Biochemist: The target is Ribbon-helix-helix protein CopG domain-containing protein.

Target sequence: MTSDARFVIISGQESLSDLHEMLLDVDRHLKLSRFALVTLLRRYLEDHISAEGVVDLMEALEMNERVNVDTPRDVGINDVLFELANPEINGDLTKAKALSLIKTLSSKGDGG

Starting minibinder: NFLFFFFMILIGEKVLKIFRRVKPEDYEFYESKVKQLESVIKAFEKAEKGEQAKAASAKFLKIIGQLDQLEEELEEEEKQ

Predicted structure:
Amino acid sequence: MTSDARFVIISGQESLSDLHEMLLDVDRHLKLSRFALVTLLRRYLEDHISAEGVVDLMEALEMNERVNVDTPRDVGINDVLFELANPEINGDLTKAKALSLIKTLSSKGDGG
Amino acid sequence: NFLFFFFMILIGEKVLKIFRRVKPEDYEFYESKVKQLESVIKAFEKAEKGEQAKAASAKFLKIIGQLDQLEEELEEEEKQ
């Protein structure tokens, strides 16, 4: 039996256009990690990418069947993805929200 | 609203089926998804436009699919 390494890990440093193009590739499966989300949020905080760019990307990631959370049941990744992808439910992305989400993604999540 | 009613029935059915099987390590994830479903249903109920209602329905079905995947994994574990 041959192991097949079909997942590409999203680093969070890719350009937004490259990420959207990767999402169009029907043969490519993508892994999303806490590190990638923190990286994207930091780029927003540093004004390298816009709030709208982050939100559009998060919705594309959330709705694409080939995107897999690195740890499938990681509550932090799943909560942040839902928060950012659904501004009509959860409010707009702001610098304050980005800092709060980075804090959430940087904590271990056990001990509560 | 008949669609809102059907969403509530689907949530009740899905919650019961998974609740009986979910392991302690997955309780937080499961609870988070139930809360997300509730939020999406409230957004659907308050949707002012057809596109907002369609978007909320798509989000609802995506989350249901994630719970279906959890259920499928739990069933596979029971076969081992």

Structural biologist: The structures and outcomes here all come from prediction, and no binding has been measured.

Biochemist: The first trial changes the binder's G to E at position 50, A to K at 55 and K to R at 62. What is the predicted effect on binding?

Structural biologist: Improvement. All lie in binder helix 3. E50 makes no steady contact, but K55 forms salt bridges to target E59 and E88 where alanine offered nothing. R62 keeps lysine's hydrogen bond to the target's E62 backbone and its packing on M63, and also reaches E65. Long, positive side chains plausibly suit this acidic patch. These edits carry forward, making this design the reference.

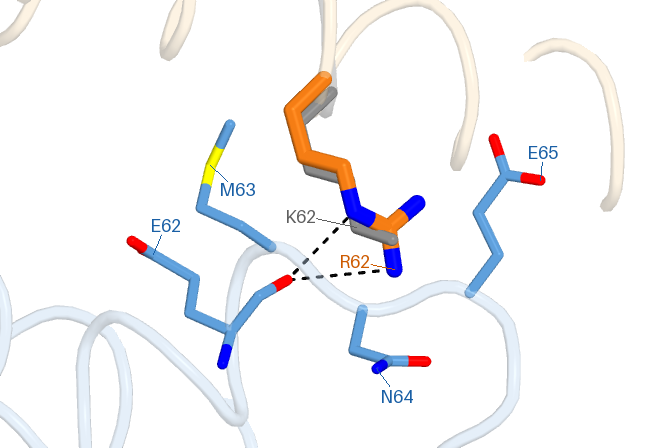
K to R at position 62 beside target E62, M63, N64 and E65, with the old side chain gray, the new orange and the target blue. Throughout, dashed lines are the polar contacts of just the one model drawn; some don't hold up in repeat predictions, and the text doesn't count them.

Biochemist: Do F to Y at 29, A to F at 56 and E to D at 73 weaken or strengthen the predicted association?

Structural biologist: They strengthen it. Binder F56 lies against target E88 and I89, which alanine did not, and binder S39 also meets I89. That added burial may outweigh the losses: Y29, in helix 2, keeps target R73 but leaves V75 and N78, the shorter D73 only grazes target R73, and binder K55 loses target E59. This becomes the reference.

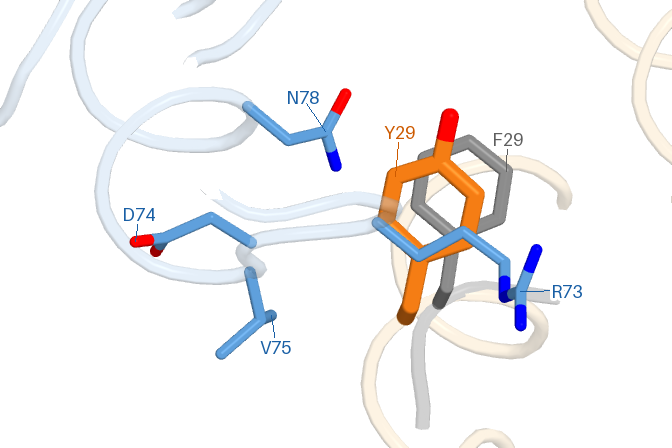
F to Y at position 29, with target R73, V75 and N78.

Biochemist: Would P to N at 24, Y to L at 27 and Q to W at 36 hurt the binder's grip?

Structural biologist: Yes, predicted binding is far weaker, with no reliable placement of the binder. Of these helix 2 residues, only Q36 has steady contact in the reference, against target F82. Tryptophan may crowd that spot, but the other edits could matter too.

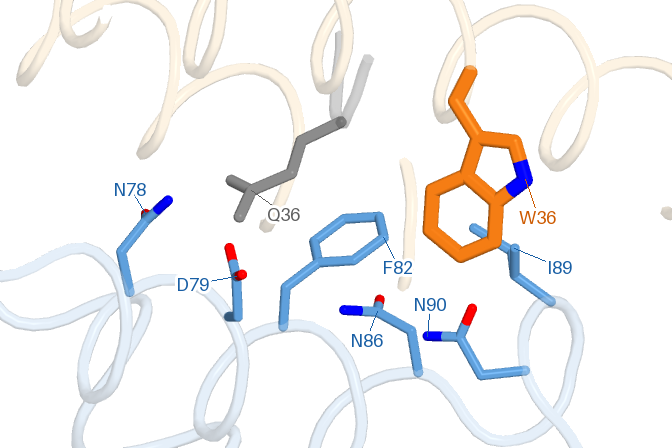
Q to W at position 36, laid onto the earlier pose, near target N78, D79 and F82.

Biochemist: How would you sum up Q to D at 36, K to R at 59 and R to K at 62?

Structural biologist: A steep predicted decline. Binder D36 still meets target F82 but brings negative charge close to D79. R59 keeps lysine's bonds to target E62 and N86 but loses the salt bridge to E59, while K62 gives up target N64 and E65. Repulsion and lost pairing could both contribute.

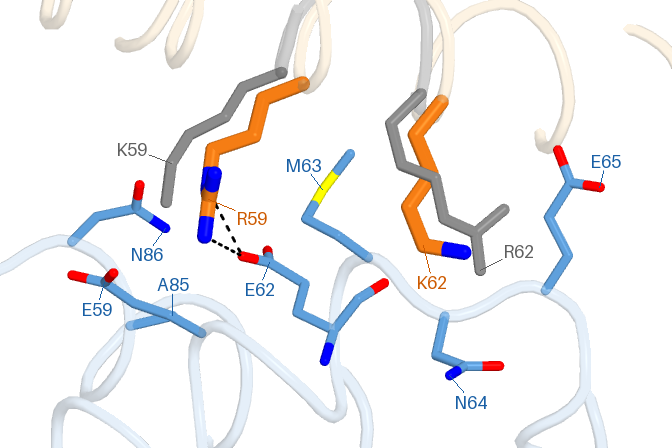
K to R at 59 and R to K at 62, with target E59, E62, N64, E65 and N86.

Biochemist: Is the association weaker or stronger with Y to F at 30 and E to S at 45?

Structural biologist: Stronger, in the prediction. Neither helix 2 position has steady target contact before or after. Binder E28 gains a salt bridge to target K108, but the contacts don't explain how these edits would bring that about. Both stay in the new reference.

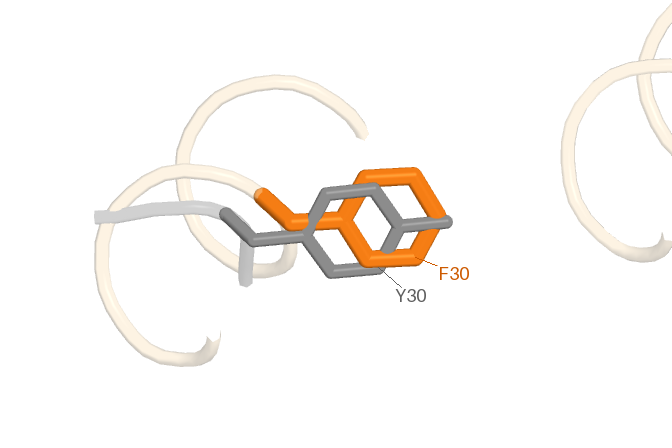
Y to F at position 30, with no target residue close enough to draw.

Biochemist: Would the grip suffer from Y to H at 29, A to V at 58 and L to A at 70?

Structural biologist: Yes, it is predicted to weaken greatly. H29 keeps target R73 and adds V75, and V58 settles against target M63. But trimming L70 in helix 3 removes its packing on target R73, and the salt bridges from binder D73 and E28 vanish. I suspect leucine helps hold that loop arginine in place.

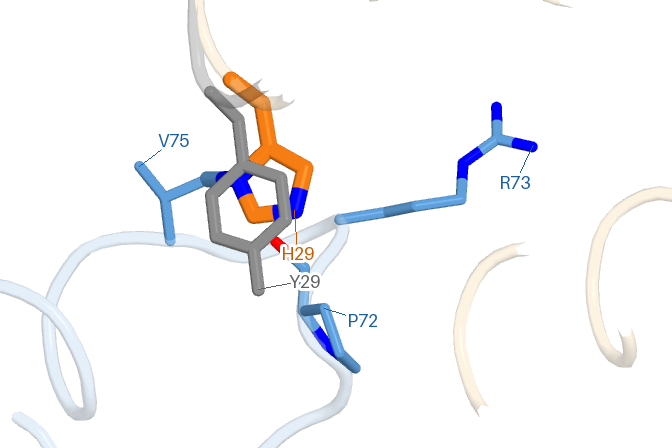
Y to H at position 29, the old binder laid onto the new pose, with target P72, R73 and V75.

Biochemist: What is your short verdict on Q to L at 36, A to M at 58 and L to I at 70?

Structural biologist: A large predicted decline. The original residues touch target F82, M63 (faintly) and R73, respectively. The variant has no trustworthy bound arrangement, so I can't say which contact gives way.

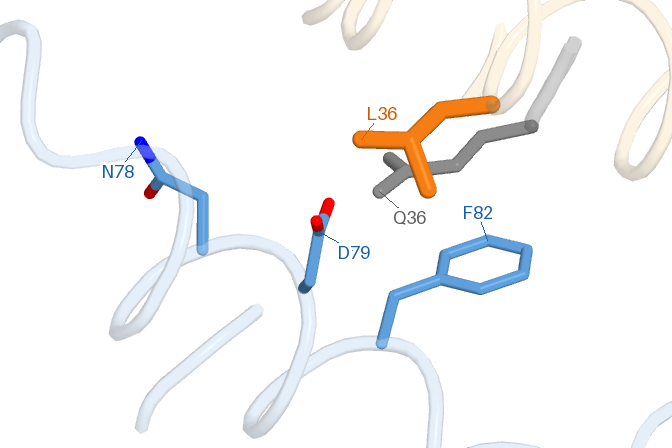
Q to L at position 36, with target N78, D79 and F82.

Biochemist: Do A to W at 43 and R to S at 62 loosen or tighten the association?

Structural biologist: They loosen it greatly in the model. W43, in helix 2, adds target E88 to alanine's contact with I89. S62 keeps only target M63, losing the backbone hydrogen bonds to E62 and N64 and the packing on E65. Serine is probably too short for that loop.

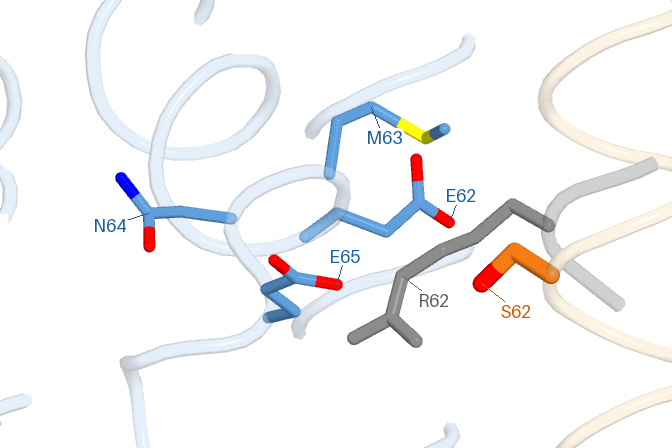
R to S at position 62, with target E62, M63, N64 and E65.

Biochemist: Would S to I at 39 and V to I at 40 harm the binder's hold?

Structural biologist: Yes, predicted binding weakens. These helix 2 positions keep their partners: target F82 and I89 for position 39, and F82 for 40. The contacts don't explain the drop, though extra bulk may fit poorly here.

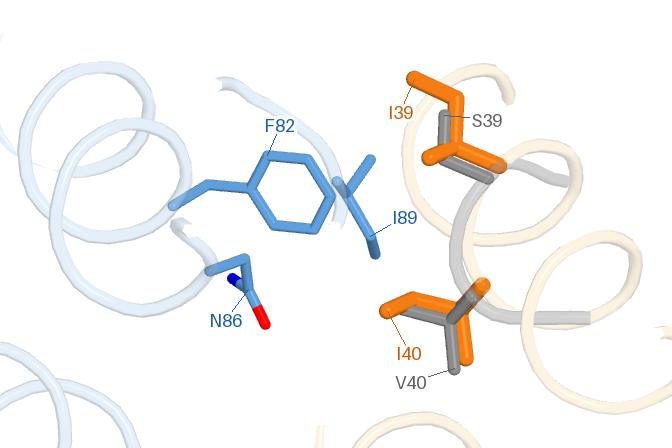
S to I at 39 and V to I at 40, with target F82, N86 and I89.

Biochemist: In brief, what follows from E to K at 28, Y to R at 29 and E to D at 77?

Structural biologist: A sharp predicted decline. K28 still touches target V75 but cannot pair with K108. R29 leaves target R73 and just brushes P72 and V75, while D77 loses glutamate's faint touch on target R73. Binder L70 and D73 also release that arginine. Added positive charge probably suits these basic neighbors poorly.

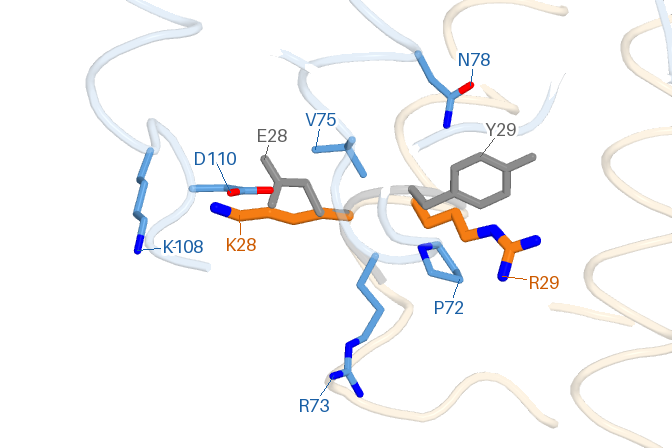
Y to R at 29 and E to K at 28, with target P72, R73, V75 and K108.

Biochemist: Do D to Q at 26 and K to N at 59 strengthen or weaken the association?

Structural biologist: They weaken it greatly, as modelled. Neutral Q26, in helix 2, loses aspartate's salt bridge and packing with target R73. N59 still hydrogen-bonds to target N86 but lacks lysine's salt bridges to E59 and E62. Either lost charge could be costly.

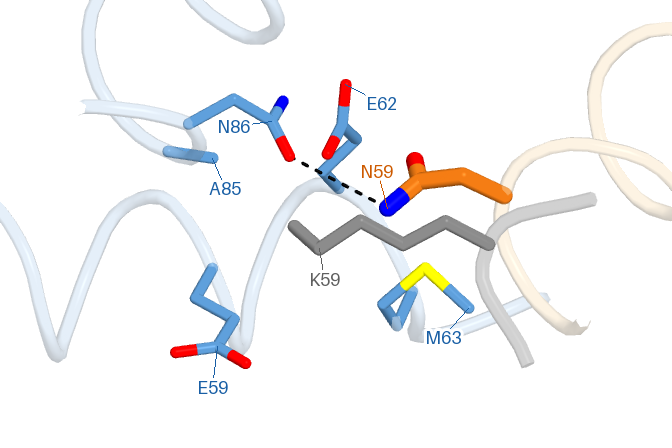
K to N at position 59, with target E59, E62 and N86.

Biochemist: Would Y to F at 29, K to A at 55 and R to K at 62 hurt the grip?

Structural biologist: Yes, binding is expected to weaken. F29 keeps target R73 and regains N78. A55 loses the salt bridge to target E88 and a hydrogen bond to the A85 backbone, and K62 again drops target N64 and E65. These reversions together undo polar contacts, which likely explains the cost.

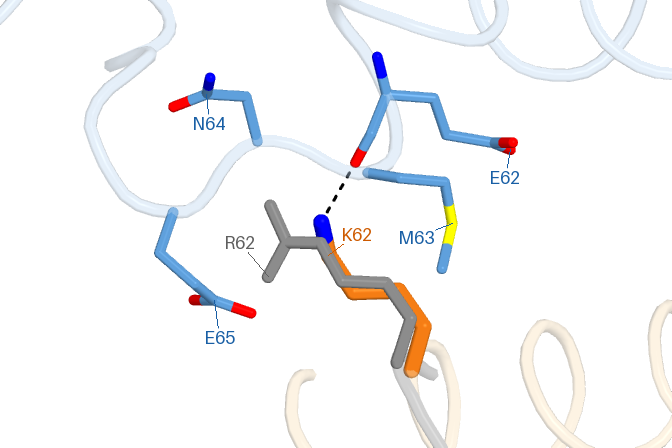
R to K at position 62, with target E62, M63, N64 and E65.

Biochemist: How would you summarize Q to E at 52 with K to I at 59?

Structural biologist: A major predicted decline. Binder position 52, in helix 3, loses only a glancing contact with target E88. I59 can make neither lysine's salt bridges nor its hydrogen bond, and merely skims target E62, M63, F82 and N86. A hydrophobic side chain seems ill suited between these acids.

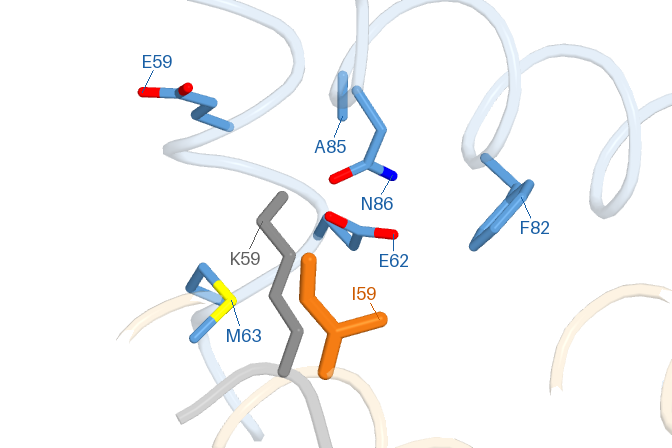
K to I at position 59, with target E59, E62, M63, F82 and N86.

Biochemist: Which way does the association move with A to M at 58, R to I at 62 and D to Y at 73?

Structural biologist: Toward much weaker predicted binding. M58 packs against target M63 more fully than alanine, but I62 retains only M63 and has no side-chain donor for the target backbone. Y73 replaces the salt bridge to target R73 with a hydrogen bond and packing. The new packing apparently cannot offset the polar losses.

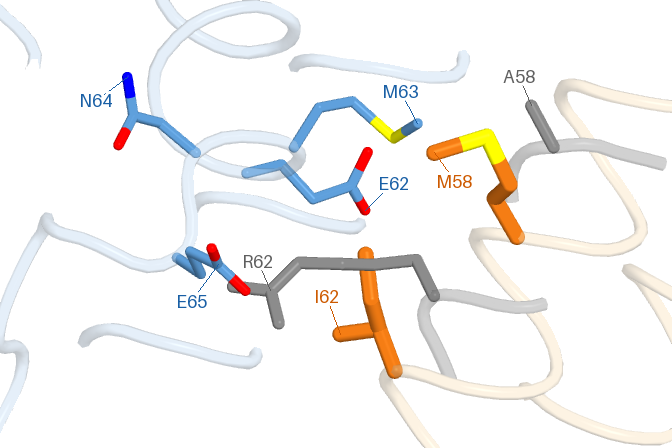
R to I at 62 and A to M at 58, with target E62, M63, N64 and E65.

Biochemist: Would D to F at 26 and K to Y at 55 damage the hold?

Structural biologist: Yes, severely, according to the prediction. F26 rests on target R73 without aspartate's salt bridge. Y55 lies against target E59 but abandons the bonds to E88 and A85. Aromatic packing seems a poor substitute for charge pairing in at least one of these places.

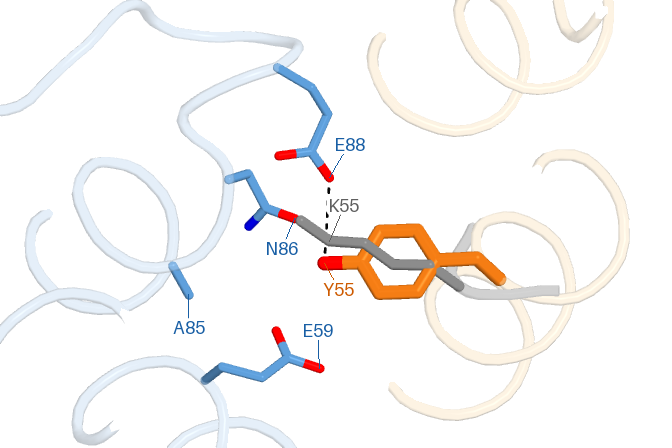
K to Y at position 55, with target E59, A85, N86 and E88.

Biochemist: What comes of L to I at 3, S to A at 39 and L to N at 61?

Structural biologist: A large predicted decline. A39 loses serine's contacts with target F82 and I89, the binder shifts, and its D26 and E28 lose their salt bridges. Positions 3, in helix 1, and 61, in helix 3, make no steady target contact either way. A polar asparagine replacing leucine might disturb the binder's own packing.

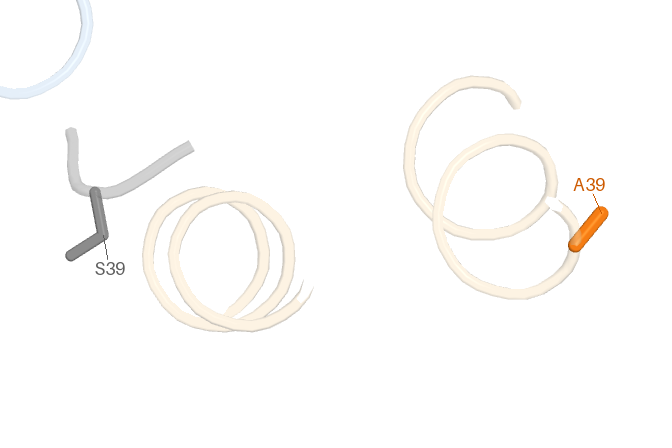
S to A at position 39, the old binder laid onto the new pose, with no target residue close enough to draw.

Biochemist: Do Q to Y at 36 and A to G at 58 weaken or strengthen the association?

Structural biologist: The model has it much weaker. Y36 keeps target F82 and adds packing and a backbone hydrogen bond at N78, but binder S32 loses its hydrogen bond to target D79. G58, like alanine, hardly meets target M63. The ring may displace neighboring contacts, or glycine may destabilize helix 3.

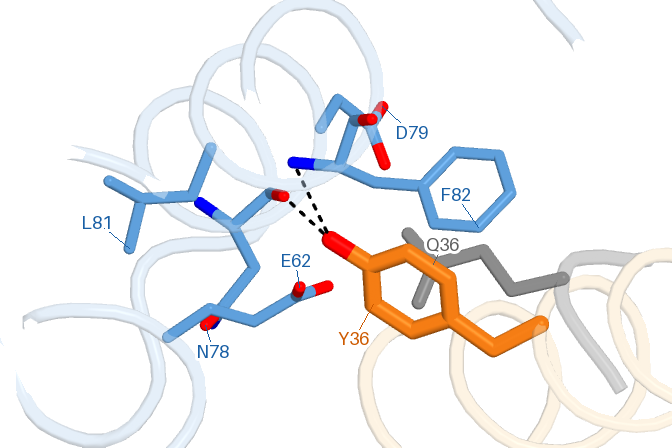
Q to Y at position 36, with target N78, D79 and F82.

Biochemist: Would K to S at 33, F to K at 56 and K to Y at 59 hurt the grip?

Structural biologist: Yes, predicted binding falls far, and the binder's position is uncertain. In the reference, binder K33 leans on target N78, F56 covers target E88 and I89, and K59 pairs with the target's acids. Changing them together may remove too much support.

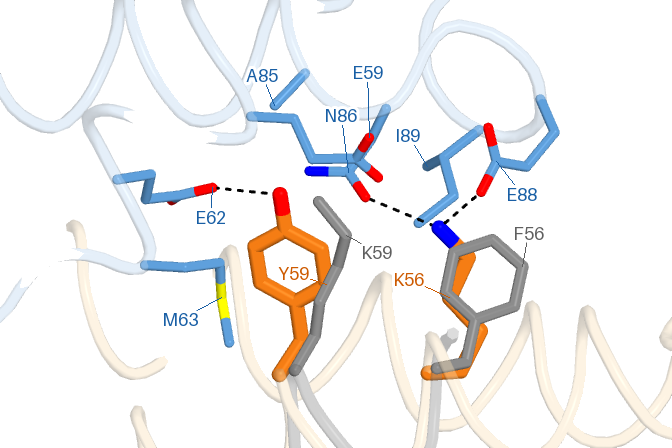
K to Y at 59 and F to K at 56, with target E59, E62, N86, E88 and I89.

Biochemist: What is the short answer for K to N at 59 with R to K at 62?

Structural biologist: A heavy predicted decline. N59 again keeps only its hydrogen bond to target N86, and K62 holds target E62 but loses M63, N64 and E65. Both edits probably loosen helix 3 from the acidic patch.

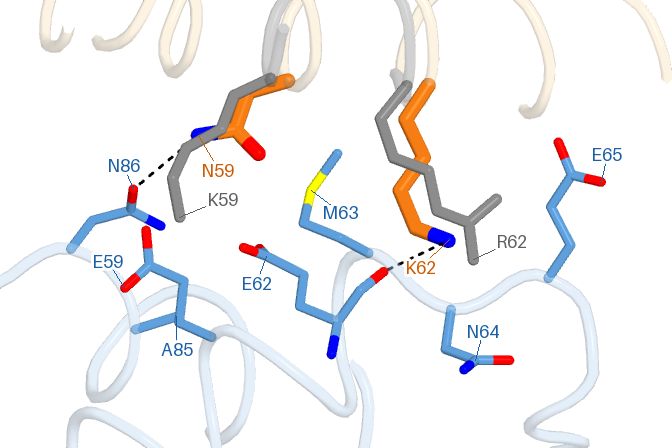
K to N at 59 and R to K at 62, with target E59, E62, M63, N64, E65 and N86.

Biochemist: Which design is best overall?

Structural biologist: The reference from trial 5, which also carries the edits of trials 1 and 2. It is predicted to bind far better than the start, with a confidently modelled interface.

Final sequence: NFLFFFFMILIGEKVLKIFRRVKPEDYEYFESKVKQLESVIKAFSKAEKEEQAKKFSAKFLRIIGQLDQLEEDLEEEEKQ

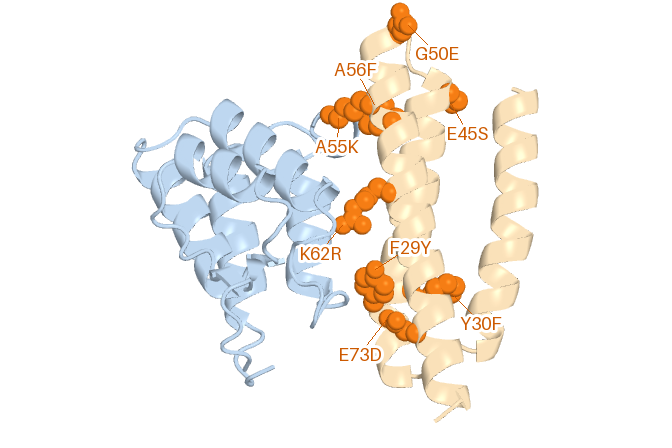
The final complex, target pale blue and binder pale orange, with side chains that differ from the start as orange spheres.

Biochemist: What does this target want from a binder?

Structural biologist: The predictions favor matched charges around a modest hydrophobic patch, though edits always came in groups, so individual preferences are inferences. On binder helix 3, they favor lysine at 55 for target E88, lysine at 59 for target E59, E62 and N86, and arginine at 62 for the target backbone at E62 and N64. Every variant replacing K59 or R62 fares worse.

Around target R73, they favor binder acids at 26 and 73, with Y29 and L70 packing alongside, while binder E28 pairs with target K108. Target F82 and I89 are covered by binder Q36, the small S39, V40 and A43, and the aromatic F56. Binder S32 and K33 meet target D79 and N78.

They disfavor removing those charges, putting an acid near target D79 or positive residues near target R73 and K108, and adding bulk at binder positions 36, 39, 40, 43 or 58. New packing repeatedly fails to rescue variants that lose polar contacts.